User: How can a small protein grip an exposed strand that offers backbone hydrogen bonds but carries a mix of greasy and charged side chains? The target is a thioesterase from Pseudomonadota: MLKRLKEYATTAYQRTFKPMNLYFRMMRILLKCWFNKITQDAFKPTEVDFRVWPLDMDINIHMNNARYLSMMDLGRIHHMGKAGMLKQVFKNKWMPVVAKIDIRYIRPIGPFQKYTLKTEITNFDEKYFHMKQTFICKGHEVAVAHLKGLFLDKHGKKMTSEEILSYLPKTK
The starting minibinder is: DLEYYFKINDYEVYAYVRKTDDGYWEVVIRIERYDPELDLHTEMTIYILYDSKEEAEEALKRKVEKLRKILQ

Advisor: The binder lays its fourth strand alongside target residues A99 to Y105, pairing backbone with backbone. Its side chains meet target K100, D102 and R104 on one face, and target Y105 and L69 on the other. Every structure and outcome here comes from computer prediction, not from measurement.

User: Does E26Q with D39I reduce the binder's affinity for the target?

Advisor: Yes, the predicted drop is large, and no reliable pose emerges. In the starting design, E26 on the binder's third strand forms a salt bridge with target R104, and the D39 backbone hydrogen-bonds to target K158. Both substitutions remove a negative charge near a positive one, which may matter, but their effects cannot be separated.

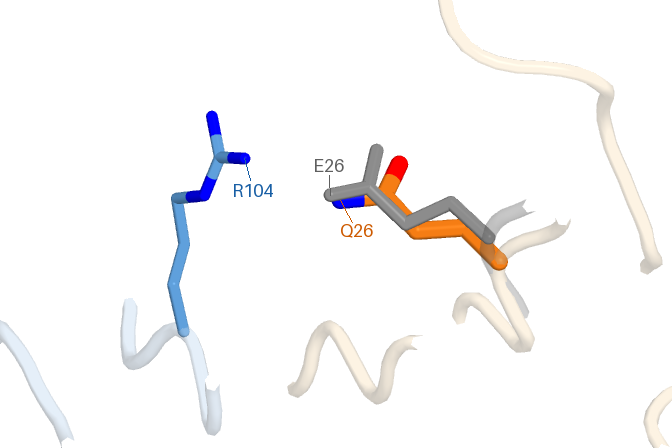
E26Q beside target R104, with the old side chain gray, the new one orange and target residues blue. Here and below, any dashes link polar atoms that lie close in one sampled model; only those that persist from model to model count as bonds in the text.

User: Is L40E with I48Q bad news for binding?

Advisor: Yes, predicted binding weakens. Binder L40 rests against target K158, whereas glutamate adds a salt bridge to it and a hydrogen bond to target Y128. Q48 keeps the isoleucine's contact with target Y105 and hydrogen-bonds to target N65. These polar gains perhaps fail to repay the cost of shedding water.

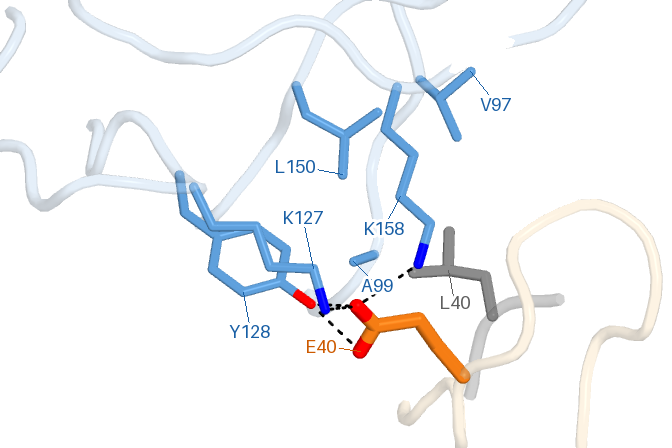
L40E among target A99, Y128 and K158.

User: Would T42D with Y47A bind any differently from the current lead?

Advisor: Yes, far more weakly in the prediction, with no dependable pose. Binder T42 lies against target A99, and Y47 against target R104. Placing a charge beside alanine or stripping away the ring could each be responsible.

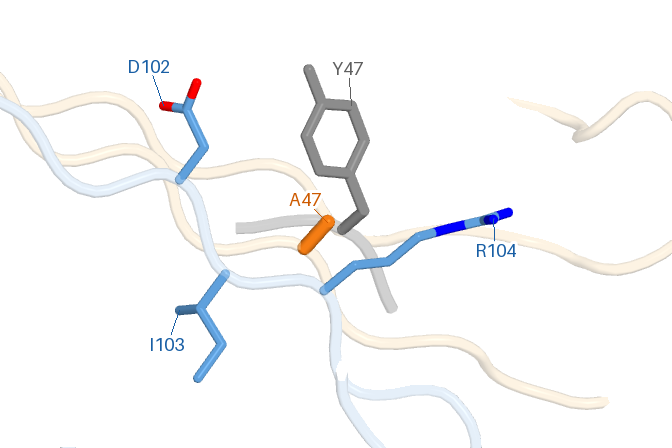
Y47A opposite target D102, I103 and R104.

User: Does I46W reduce affinity?

Advisor: Yes, the model expects it to. The binder's isoleucine touches target Y105, and tryptophan reaches target I103 as well, but binder L49 loses its backbone hydrogen bond to Y105. The bulky ring probably disturbs the end of the strand pairing.

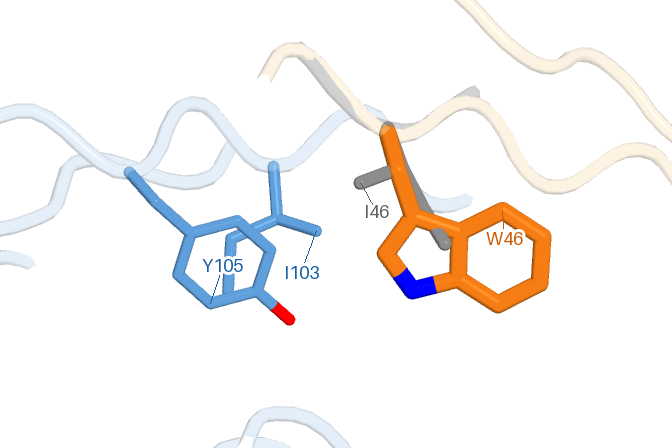
I46W next to target I103 and Y105.

User: Is E43S with L49I bad news?

Advisor: It is neither good nor bad for predicted binding. Binder S43 keeps the backbone bonds to target A99 and I101, giving up both the contact with target K100 and the like charge near target D102. I49 only grazes target Y105 and I106, losing the leucine's backbone bond, while binder L40 gains contact with target Y128. Gains and losses may cancel.

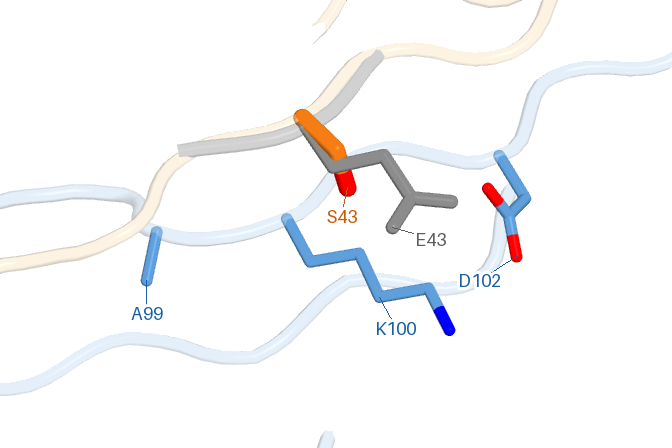
E43S near target A99, K100 and D102.

User: Would E26Q with L49F bind any differently?

Advisor: Yes, more weakly, as modelled. Binder Q26 loses the salt bridge to target R104, while F49 keeps the backbone bond to target Y105 but loses the leucine's contact with target I106. Binder R18 no longer sits near the like-charged R104, which apparently does not compensate.

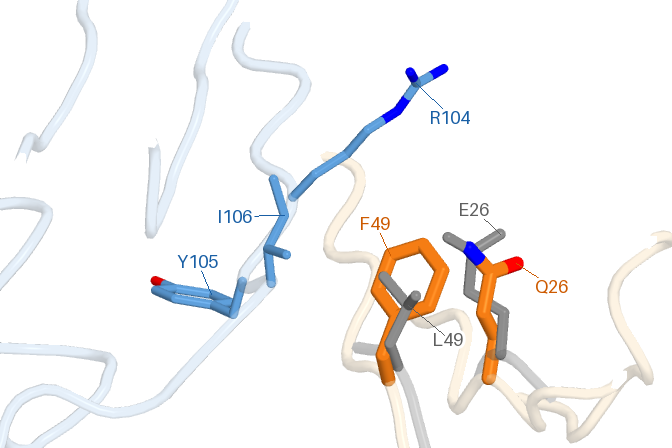
L49F and E26Q around target R104, Y105 and I106.

User: Does Y47R reduce affinity?

Advisor: No, it raises predicted affinity, and this variant becomes the current lead. Arginine keeps the tyrosine's backbone bonds to target I103 and Y105 and its contact with target R104, and adds a salt bridge to target D102, the likely source of the gain. The pose shifts: binder L40 meets target Y128, the like-charge encounters of binder R18 and E43 disappear, and binder T45 gives up its hydrogen bond to D102.

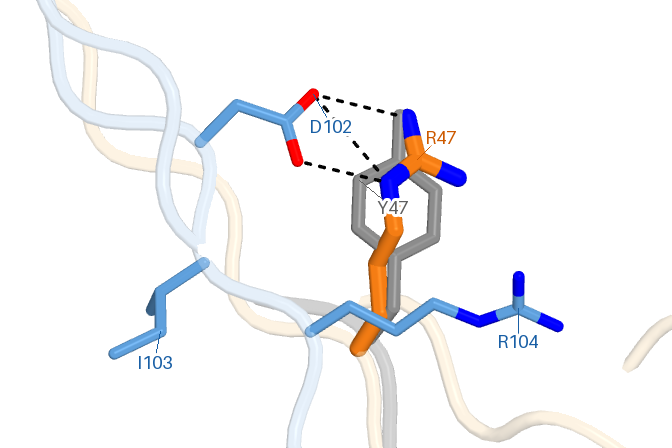
Y47R opposite target D102, I103 and R104.

User: Is E43S with R47N bad news?

Advisor: Yes, very bad for predicted binding. Binder S43 again loses touch with target K100. N47 keeps the backbone pairing but offers target D102 a neutral hydrogen bond in place of a salt bridge. Since E43S was tolerated in an earlier pair, losing arginine is the likelier cause.

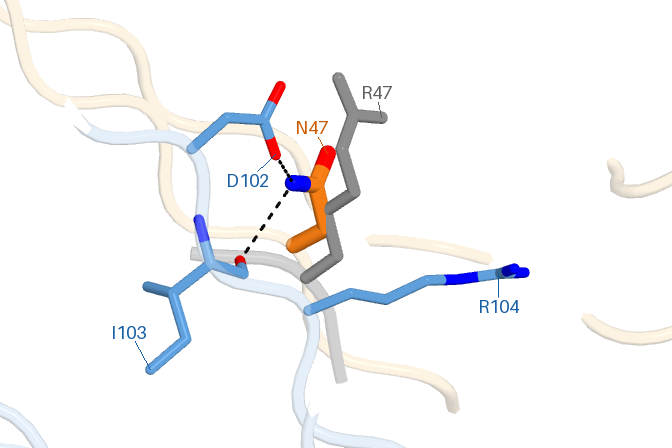
R47N facing target D102, I103 and R104.

User: Would K66R bind any differently from the current lead?

Advisor: No, the prediction is essentially unchanged. This position is on the binder's helix, and neither lysine nor arginine makes a lasting contact with the target.

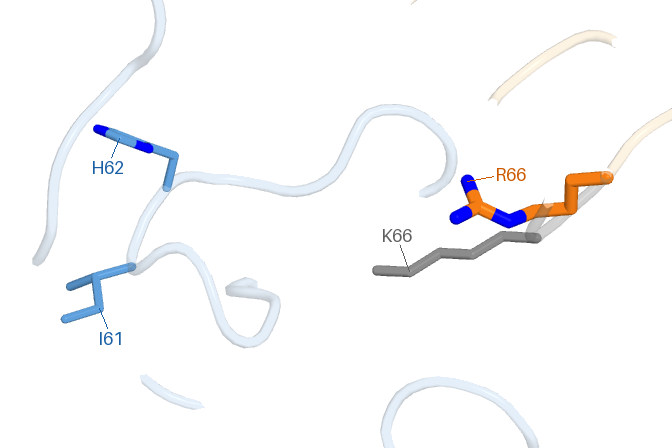
K66R with target I61 and H62.

User: Does M44I with T45H reduce affinity?

Advisor: No, computed affinity stays about level. Binder I44 loses the methionine's contact with target L69 and only brushes target I101. H45 keeps the backbone bonds and touches target K100 as well as D102. That may offset the loosening elsewhere, as binder L40 leaves target Y128 and R47 lies less snugly against D102.

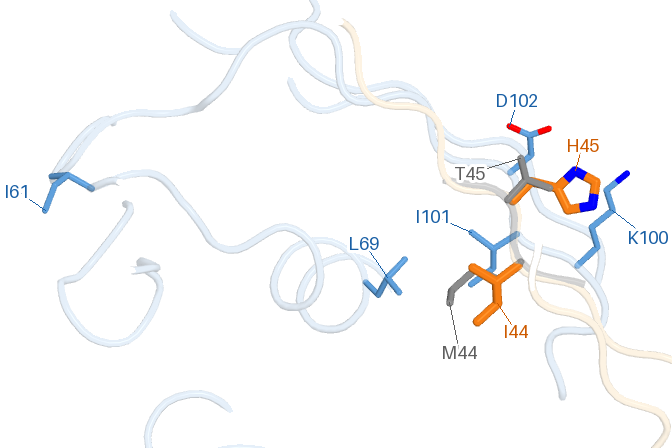
T45H and M44I among target L69, K100, I101 and D102.

User: Is E26W bad news?

Advisor: Neither good nor bad, the model says. Binder W26 lies against target R104 instead of forming a salt bridge, the pose shifts, and binder R47 loses some contact with target D102. An aromatic ring can interact favorably with arginine, so it may replace the acid in a way glutamine cannot.

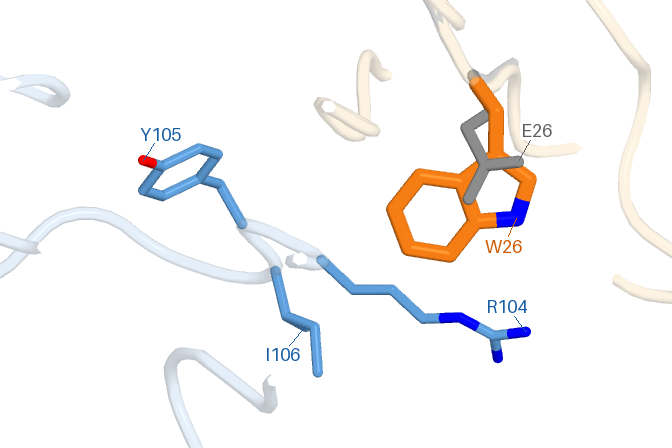
E26W beside target R104, Y105 and I106.

User: Would I46V bind any differently?

Advisor: No, essentially no differently in the prediction. The binder's valine still reaches target Y105, so the extra carbon of isoleucine seems dispensable.

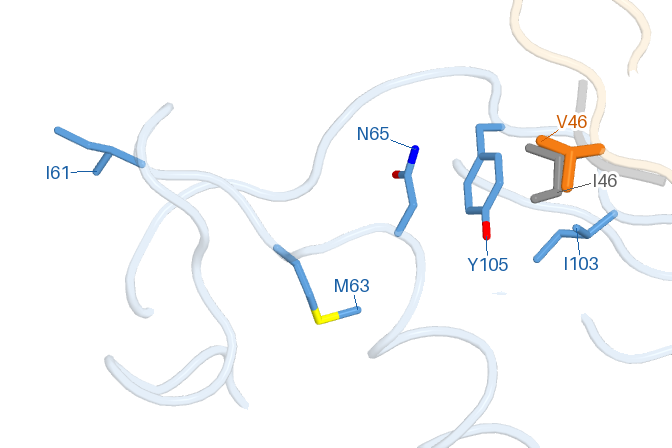
I46V near target N65, I103 and Y105.

User: Does T42S with R47Y reduce affinity?

Advisor: Yes, the predicted loss is large. Binder S42, lacking the threonine's methyl, hardly meets target A99. Tyrosine forfeits the salt bridge to target D102, and binder E43 again sits near that acid. Binder L40 also leaves target A99 and Y128, and binder L38 loses a backbone bond to target K158. This fits a role for arginine, though T42S may share the blame.

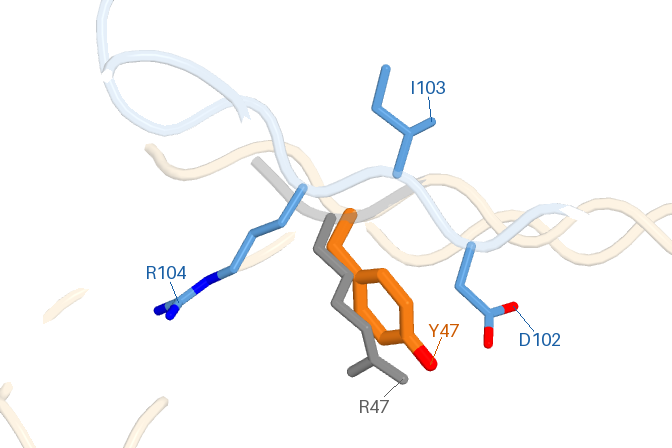
R47Y opposite target D102, I103 and R104.

User: Is L40Y bad news?

Advisor: Yes, modelled binding is far weaker. In the current lead, binder L40 nestles among target A99, Y128 and K158. Tyrosine loses the Y128 contact, and binder D39 loses its backbone bond to K158. Together with the glutamate variant, this suggests a niche suited to a moderately sized, nonpolar side chain.

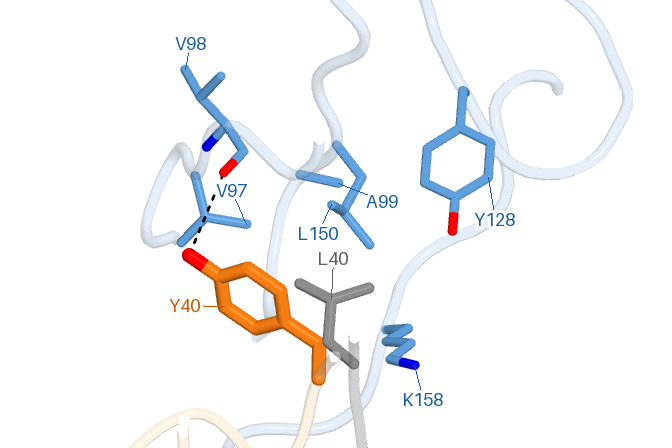
L40Y among target A99, Y128, L150 and K158.

User: Would L38I with I46Q bind any differently?

Advisor: Yes, more strongly by prediction, making this variant the current lead. In a binder loop, I38 settles against target L152, where leucine offered a backbone bond to target K158. Q46 keeps contact with target Y105 and adds a hydrogen bond to it, without the bulk of tryptophan. Either substitution could supply the gain.

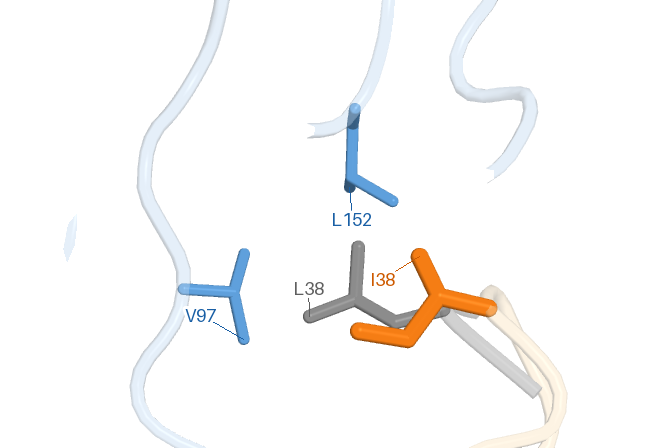
L38I near target V97 and L152, with the old binder laid onto the new pose.

User: Does M44L with I70N reduce affinity?

Advisor: No, it raises predicted affinity, and both substitutions are kept. Binder M44 now only skims target L69 and I101, whereas leucine fits against both, plausibly because it branches farther from the backbone than the isoleucine tried earlier. Position 70, on the binder's helix, has no stable target contact before or after. That points to M44L, although it is not tested alone.

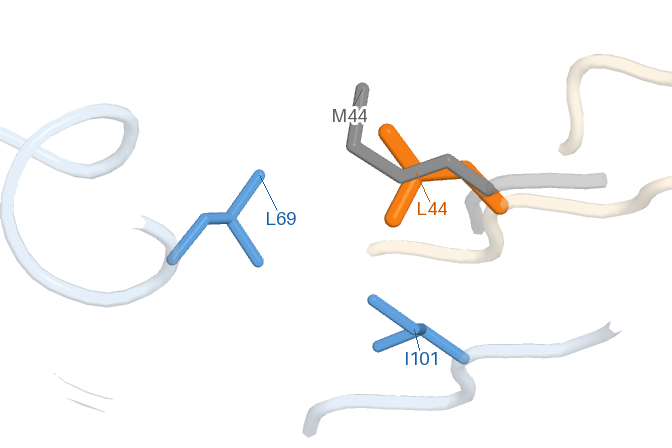
M44L against target L69 and I101.

User: Which design is best overall, and what does this target want?

Advisor: The last variant, carrying L38I, M44L, I46Q, Y47R and I70N, has a confidently modelled interface and is predicted to bind far better than the start: DLEYYFKINDYEVYAYVRKTDDGYWEVVIRIERYDPEIDLHTELTQRILYDSKEEAEEALKRKVEKLRKNLQ

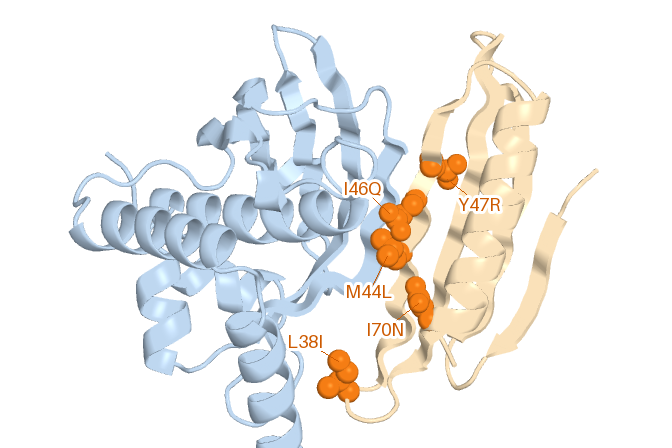
The final complex, with the target pale blue, the binder pale orange and the side chains that differ from the start as orange spheres.

The predictions favor a binder strand whose positions 43, 45 and 47 pair with the target backbone from A99 to Y105. On the charged face, they favor arginine at binder 47 for target D102, and glutamate or tryptophan at binder 26 for target R104.

They also favor moderately sized nonpolar side chains on the binder: leucine at 40 against target A99 and Y128 and, on evidence from paired substitutions only, isoleucine at 38 against target L152 and leucine at 44 against target L69 and I101. Binder 46 accepts isoleucine, valine or glutamine beside target Y105, and D39 and T42 are safest retained.

The predictions argue against large rings at binder 40 or 46, against giving up arginine at 47, and against assuming that extra polar contacts make up for lost nonpolar ones.